# Fitting a minibinder to a phosphohydrolase

A surface that mixes charged and greasy side chains poses an awkward problem: a binder has to cover the nonpolar parts without stranding the nearby charges away from water. This site, on a phosphohydrolase from Alphaproteobacteria, has helices bearing tryptophan, tyrosine and methionine among arginines, with acidic loops close by.

The target sequence: MDIVAHARGFASEKHRTQTRKYTNEPYVAHLDAVVGLLREQGITEQNIVAAAYLHDTVEDTDTSLQDIMRIFGDEIAQLVYWLTDAERGNRRARMAMASWRLGRAPWEAKLIKLADIIDNTRNMAESDPDFAPVFFREKREVLAEMAKNEGDRITNHPLYQRAAAQIMVTPT

The starting minibinder, 70 residues long: RRDDRRDDDDDEDDEEDDEEFVKDFKEALEIYKQLLKSLSSGPFNGSSSKSYKEMQKFIDEFEAYIKKLQ

The two are predicted to dock like this:
Amino acid sequence: MDIVAHARGFASEKHRTQTRKYTNEPYVAHLDAVVGLLREQGITEQNIVAAAYLHDTVEDTDTSLQDIMRIFGDEIAQLVYWLTDAERGNRRARMAMASWRLGRAPWEAKLIKLADIIDNTRNMAESDPDFAPVFFREKREVLAEMAKNEGDRITNHPLYQRAAAQIMVTPT
Amino acid sequence: RRDDRRDDDDDEDDEEDDEEFVKDFKEALEIYKQLLKSLSSGPFNGSSSKSYKEMQKFIDEFEAYIKKLQ
């Protein structure tokens, strides 16, 4: 069985009524873009790619983390765990707490999150220019937290450099 | 993802004091505890994995951080 094709099909079905806010495309287009960014950098390990397809299923659908573990195994479910936003409160509080969580996430989850940031920021300045500065500041905080314990491994990574360039973050 | 872009509730200008910020962290901690418990319940053997132990360590560190804020 091709676990990556299974993950894409599962996520496409679970997100079937969901569209992207600014483009009105099916949500699976976001997932395909994230996986495409990973593959462009040679990140093709099946569990990473499958988790990238699934990374919003627990957050946005009726899928439980136990469902992911039962269907796709514990490694994929554990990556989805780190990528699931469970923070509460207003946006500022939620983003601060999410940054703290993502800073402690495993390397593979950080790679998926970098690709996620790239896809979510690529057209933000044009689509919502009043909100883009807030959004970019928040993603700069996420990048900074994710880098704290990774050093040059992440700051020299092409995905990190591309995310930083899109949001005008200087690595430090 | 609900918070990757502006959503319906992000236009509100909410400020939190230290007590409300700690309350939000405690709520998040409880949700992450429940999510982790869902990985370890039933006959699946995931709870013994190295990665599961890292998640438990994250929970323990998060709880310690909350206590320092109080």

All structures here were computed, and each effect on binding was a judgment drawn from a predicted interface, with nothing measured.

In the starting model, the binder's charged N-terminal stretch reached toward target residues Asp56, Glu59 and Arg91, while its second and third helices lay across the surface around target Tyr81 and Trp100. At each step, a script made one mutation in the incumbent, the best design so far.

## Step 1: Tyr32 to Phe

Changing Tyr32 to Phe made no appreciable difference to predicted binding. From helix 2, the binder's tyrosine had rested against target Tyr81, Ala86, Glu87 and Arg101, hydrogen bonding to Glu87, Arg101 and the backbone of Thr84 and Ala86. Phenylalanine kept the packing and gave up those bonds, suggesting that the hydroxyl added little overall. The starting design remained the incumbent.

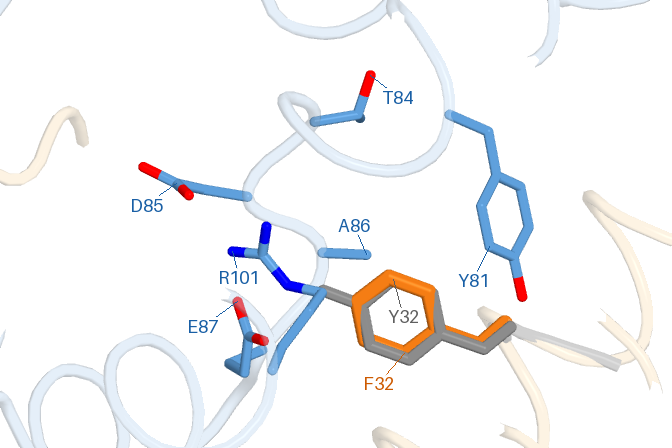
Binder Tyr32 (gray) to Phe (orange), with target residues in blue, including Tyr81, Glu87 and Arg101. Each close-up shows one of several predicted models, with close polar atoms joined by dashes; some don't hold up in repeat predictions, and the text doesn't count them.

## Step 2: Tyr32 to Val

Tyr32 to Val likely disfavored complex formation, according to the prediction. The mutant could not be placed reliably on the target, so its contacts were unknown. A short, branched valine plausibly could not span the space that either aromatic ring had filled. The mutation was dropped.

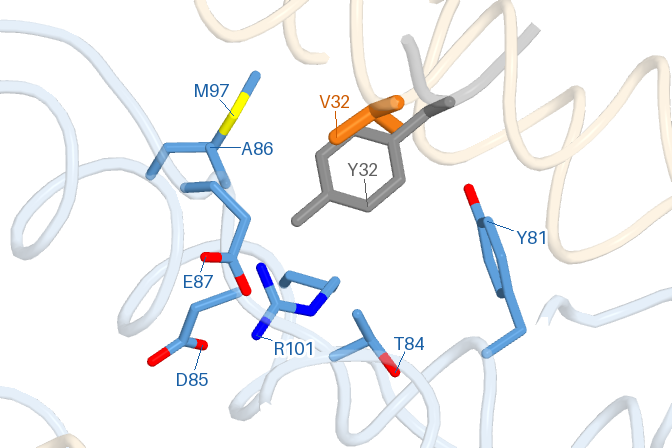
Tyr32 to Val, shown with target Tyr81, Glu87, Met97 and Arg101.

## Step 3: Phe21 to Tyr

Put simply, Phe21 to Tyr was predicted to make the binder stick more tightly. The phenylalanine, early in helix 2, had met only target Ala93, whereas tyrosine also reached Asn90 and Arg92. Nearby, binder Asp24 gained a hydrogen bond to the target's Asn90 backbone, though binder Phe25 lost touch with target Met97. A ring with a polar tip may have better suited this polar edge of the site. The mutant became the incumbent.

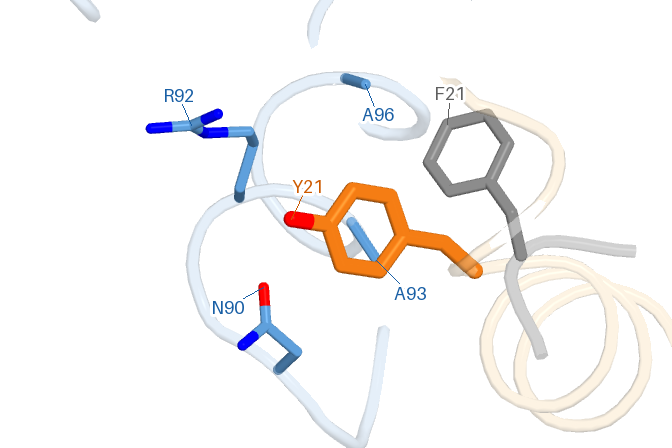
Phe21 to Tyr, shown with target Asn90, Arg92, Ala93 and Ala96.

## Step 4: Tyr32 to Val, alongside Tyr21

On the new incumbent, Tyr32 to Val made modelled binding far worse. Valine touched only target Met97, abandoning the tyrosine's hydrogen bonds and its contacts with Tyr81, Ala86, Glu87 and Arg101. Since phenylalanine had managed without the side-chain hydrogen bonds, the missing ring was the likelier cause. Tyr32 stayed.

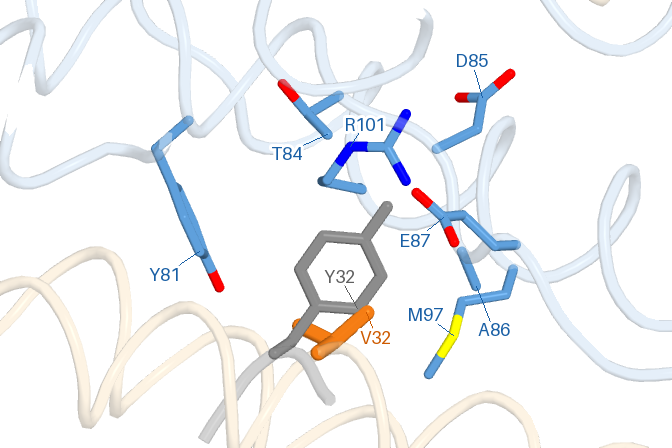
Tyr32 to Val, with target Tyr81, Ala86, Glu87, Met97 and Arg101.

## Step 5: Leu35 to Thr

Leu35 to Thr was predicted to disfavor complex formation. Both side chains sat against target Leu65 and Tyr81 from helix 2, so a change of partners did not explain the result. Threonine is shorter and more polar, and probably covered this nonpolar patch less well. The incumbent kept its leucine.

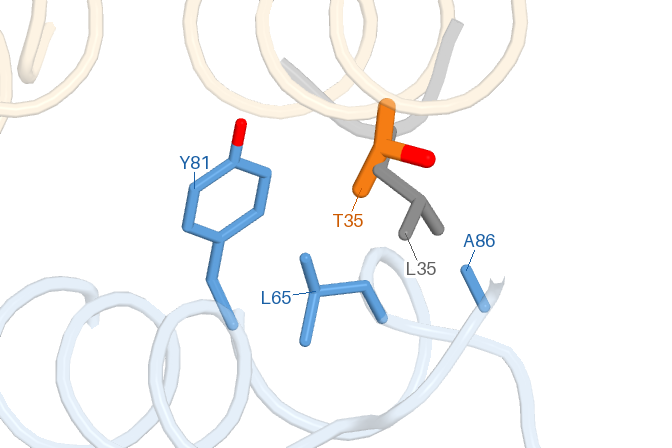
Leu35 to Thr, beside target Leu65, Tyr81 and Ala86.

## Step 6: Phe25 to Asn

In short, Phe25 to Asn left the binder expected to stick about as before. The helix 2 ring had lain against target Ala93 and Ala96, while asparagine only grazed Ala93 and Met97. Binder Tyr32 also lost its contact with target Glu87. Apparently neither that contact nor a ring at position 25 was essential. The mutation was not carried forward.

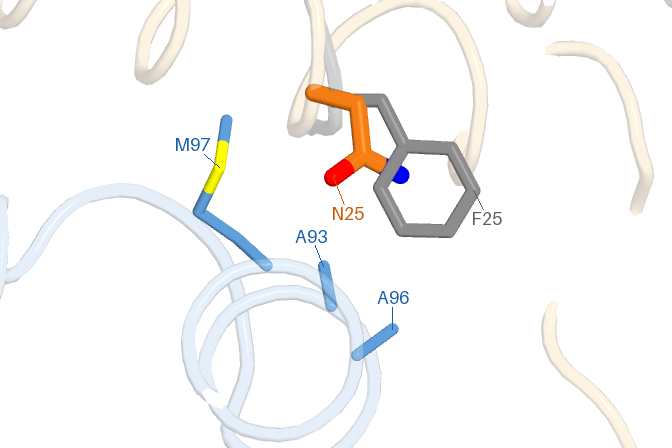
Phe25 to Asn, beside target Ala93, Ala96 and Met97.

## Step 7: Tyr65 to Arg

Tyr65 to Arg made the design a poorer binder in the prediction. This helix 3 position contacted target Trp100 before and after. Elsewhere, binder Asp13 gained a salt bridge to target Arg92, while binder Tyr21 lost contact with it. Tyrosine may have matched the tryptophan's flat face better, and a positive charge may have been unwelcome on an arginine-rich target helix. Tyr65 was retained.

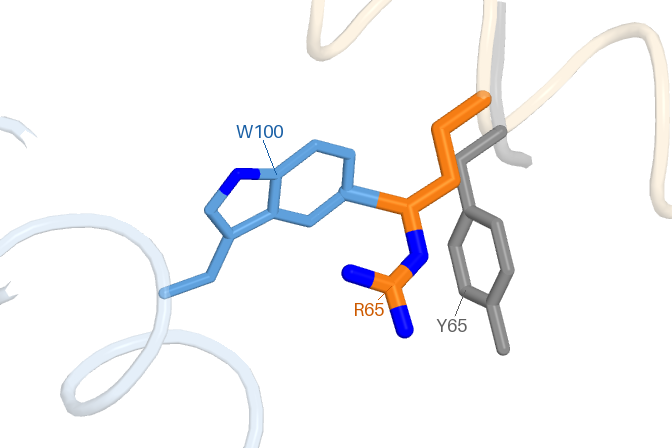
Tyr65 to Arg, next to target Trp100.

## Step 8: Met55 to Arg

Met55 to Arg was computed to strongly disfavor complex formation. Methionine had nestled against target Gln78, Tyr81 and Trp82 from helix 3. The arginine mutant gave no trustworthy bound arrangement to inspect, but burying a charge against this largely aromatic surface would probably be costly. The incumbent stood.

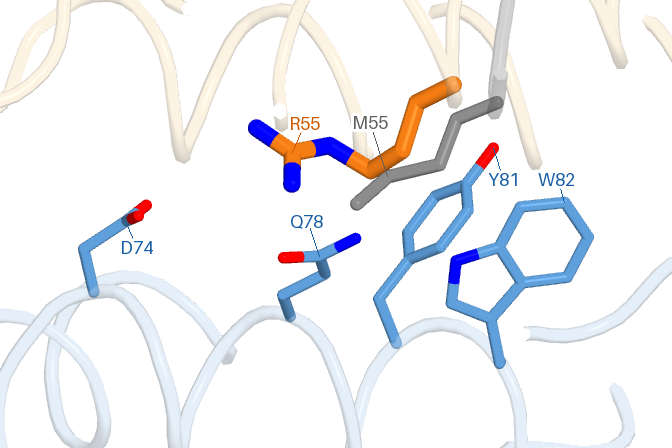
Met55 to Arg, shown with target Asp74, Gln78, Tyr81 and Trp82.

## Step 9: Phe25 to Tyr

Put simply, Phe25 to Tyr left the predicted grip about the same. The ring kept its contact with target Ala93 and traded Ala96 for Met97. With both asparagine and tyrosine tolerated, binder position 25 looked permissive. The incumbent did not change.

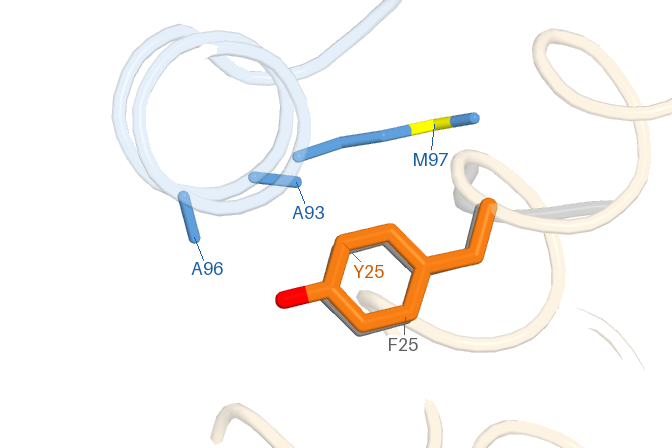
Phe25 to Tyr, with target Ala93, Ala96 and Met97.

## Step 10: Glu54 to Asn

With Glu54 to Asn, the design was modelled to bind much as before. Either side chain merely brushed target Trp82 from helix 3, so removing the charge presumably disturbed little at the interface. Glu54 stayed.

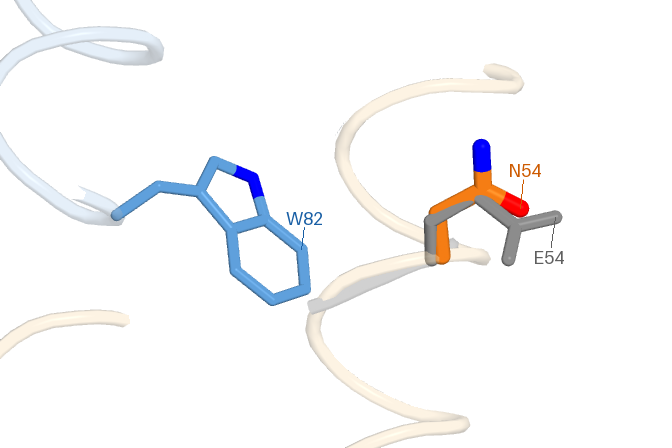
Glu54 to Asn, near target Trp82.

## Step 11: Leu39 to Arg

Leu39 to Arg likely disfavored complex formation, and by a large predicted margin. Leucine, late in helix 2, had covered target Leu65 and Tyr81. Arginine contacted Leu65 and Met69 but lost Tyr81. Giving up the aromatic neighbor while bringing a charge among greasy side chains could account for the penalty. The mutation was discarded.

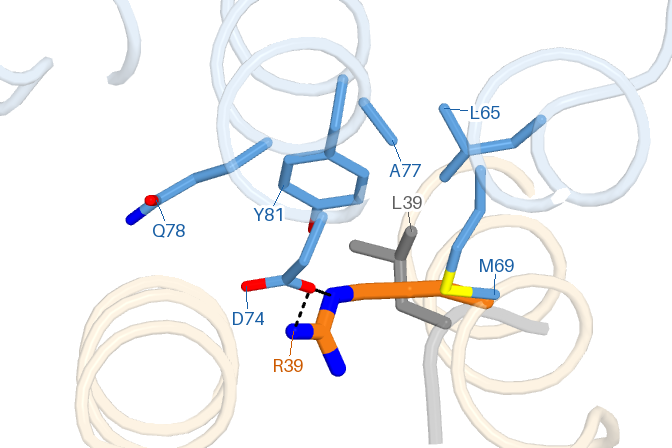
Leu39 to Arg, shown with target Leu65, Met69, Ala77 and Tyr81.

## Step 12: Tyr32 to Asn

In plain terms, Tyr32 to Asn was expected to make the binder stick less tightly. Asparagine hydrogen bonded to target Tyr81 and touched Met97, but no longer reached Ala86, Glu87 or Arg101. Together with the phenylalanine and valine results, this suggested that a small hydrogen-bonding group could not replace a broad ring. The incumbent kept Tyr32.

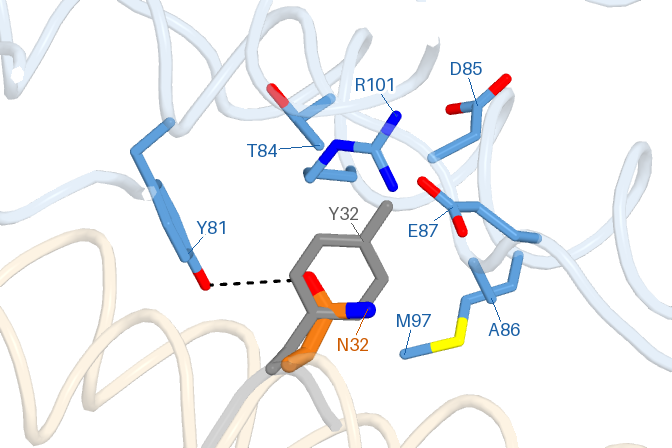
Tyr32 to Asn, with target Tyr81, Ala86, Glu87, Met97 and Arg101.

## Step 13: Glu61 to Asp

Glu61 to Asp left computed binding essentially unchanged. From helix 3, glutamate had leaned on target Trp100 and formed a salt bridge with Arg104. The shorter aspartate lost the bridge and only skimmed Trp100, implying that those interactions were worth little, as is common for ion pairs exposed to water. The mutation was not kept.

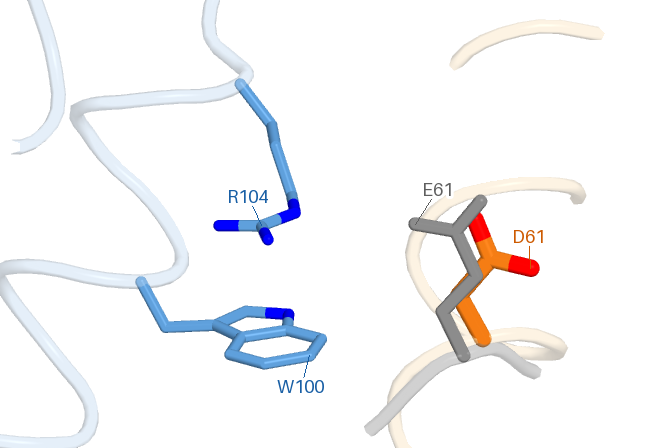
Glu61 to Asp, beside target Trp100 and Arg104.

## Step 14: Leu39 to Lys

Leu39 to Lys was predicted to work against complex formation. Where leucine had met target Leu65 and Tyr81, lysine found no lasting partner. The binder's Pro43 and Phe44 picked up contacts nearby, evidently without making up the loss. As with arginine, a long, charged side chain seemed a poor match for this nonpolar patch. Leu39 remained.

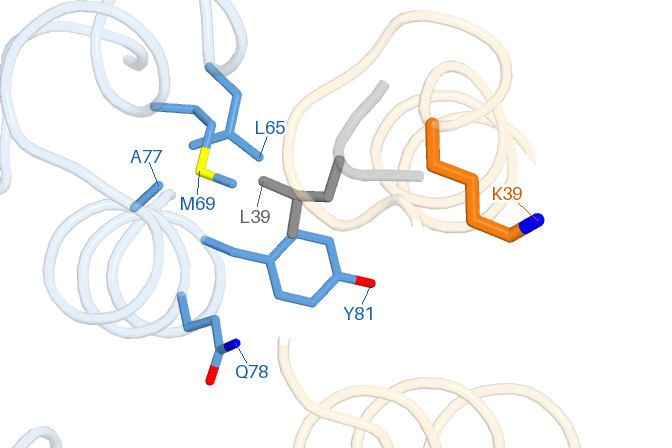
Leu39 to Lys, with target Leu65, Met69, Ala77 and Tyr81.

## Step 15: Glu61 to Leu

Put simply, Glu61 to Leu loosened the binder's predicted hold. Leucine lost the salt bridge to target Arg104 and made only glancing contact with Trp100. Aspartate had done the same without penalty, so these contacts did not explain the difference. Perhaps a negative charge near the target's arginines helped even without direct pairing. The incumbent kept Glu61.

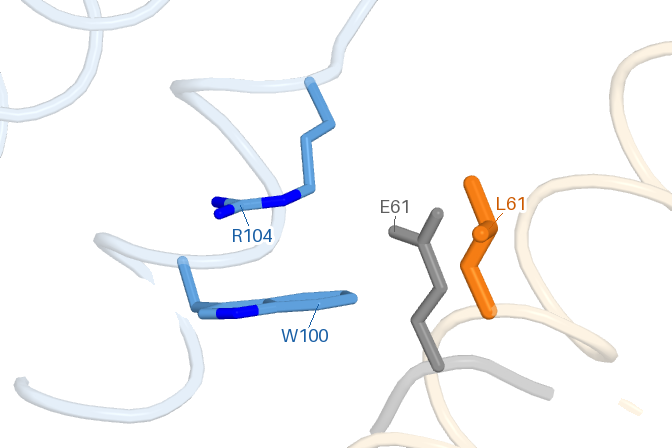
Glu61 to Leu, beside target Trp100 and Arg104.

## Step 16: Met55 to Ile

Met55 to Ile made the design bind far better in the prediction. Isoleucine stayed against target Tyr81 and Trp82 and let go of Gln78. Among shifts in both directions elsewhere, binder Phe25 gained target Met97 and binder Phe44 gained target Met69, while binder Ile31 lost target Ala86.

These contacts alone did not explain so large a gain. Isoleucine is more compact and less flexible than methionine, so it may have fitted the aromatic pair more snugly while giving up less freedom, and it lacks arginine's charge. This design, carrying Tyr21 and Ile55, became the incumbent.

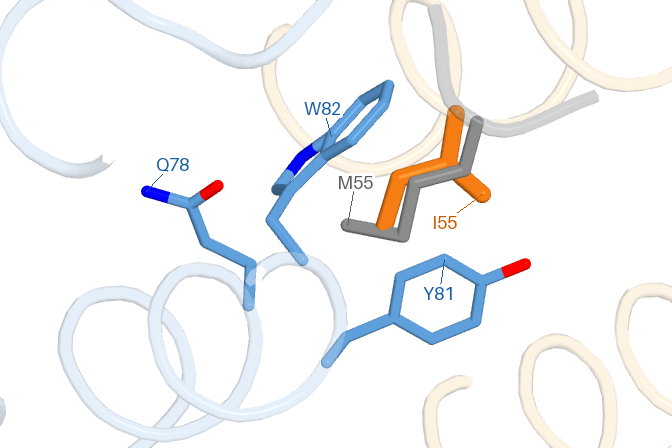
Met55 to Ile, shown with target Gln78, Tyr81 and Trp82.

## Step 17: Ala28 to Gly

Ala28 to Gly likely left complex formation unaffected, by the computed comparison. Removing the methyl group from helix 2 left only a faint contact with target Met97. Binder Phe25 gained contacts with target Ala93 and Ala96, possibly compensating. The hydrogen bond from binder Asp24 to target Asn90 also vanished, suggesting it was dispensable. Ala28 was retained.

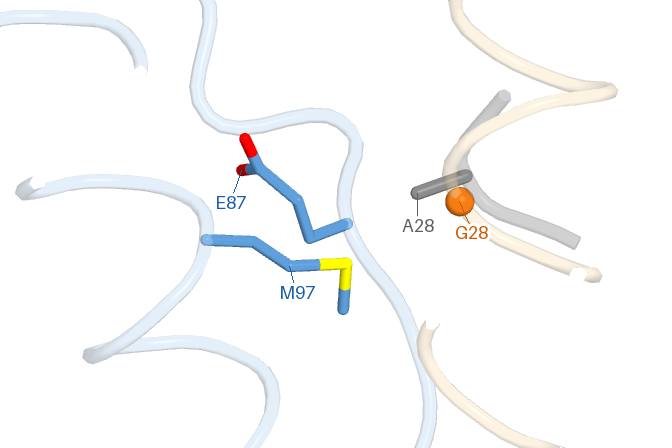
Ala28 to Gly, near target Glu87 and Met97.

## Step 18: Phe62 to Tyr

In short, Phe62 to Tyr was predicted to make the binder stick far less tightly. From helix 3, phenylalanine had spanned target Met97 and Trp100. Tyrosine kept only Trp100, and binder Ala28 lost Met97 too. The added hydroxyl may have crowded a nonpolar space or been buried without a partner. The mutation was dropped.

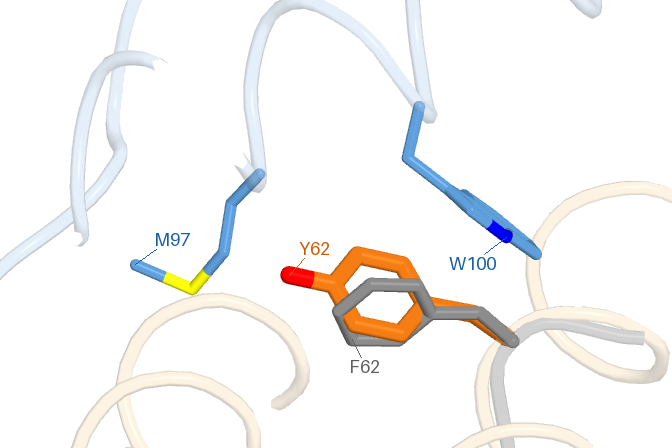
Phe62 to Tyr, beside target Met97 and Trp100.

## The resulting design

The best design combined Phe21 to Tyr with Met55 to Ile. Its interface was modelled with confidence, and its predicted binding was far better than that of the start.

Its sequence: RRDDRRDDDDDEDDEEDDEEYVKDFKEALEIYKQLLKSLSSGPFNGSSSKSYKEIQKFIDEFEAYIKKLQ

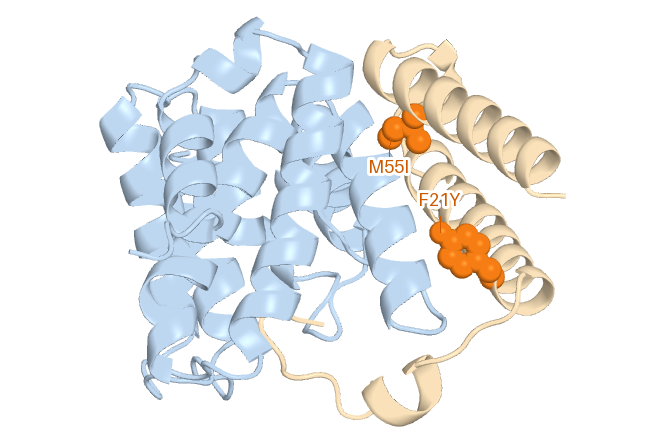
The whole final complex, with the target pale blue, the binder pale orange, and binder Tyr21 and Ile55 as orange spheres.

## What this target wants from a binder

The predictions favored nonpolar coverage of target Leu65, Tyr81 and Trp82, supplied by leucines at binder positions 35 and 39 and, especially, isoleucine at 55. They also favored aromatic rings: tyrosine or phenylalanine at binder position 32 beside target Glu87 and Arg101, phenylalanine at 62 across Met97 and Trp100, and tyrosine at 65 against Trp100.

Polar groups fared better at the margins, with tyrosine preferred at binder position 21 and either acid preferred over leucine at 61. Positions 25, 28 and 54 tolerated the mutations tried. The binder's charged N-terminal stretch and Phe58 also contacted the target, but were never varied.

The changes to avoid, by these predictions, were positive charges at binder positions 39, 55 and 65, small side chains at 32, threonine at 35 and a hydroxyl on the ring at 62. A ring hydroxyl was favored at 21, made little difference at 25 and 32, and was strongly disfavored at 62, so the choice between phenylalanine and tyrosine depended on where each ring met the target.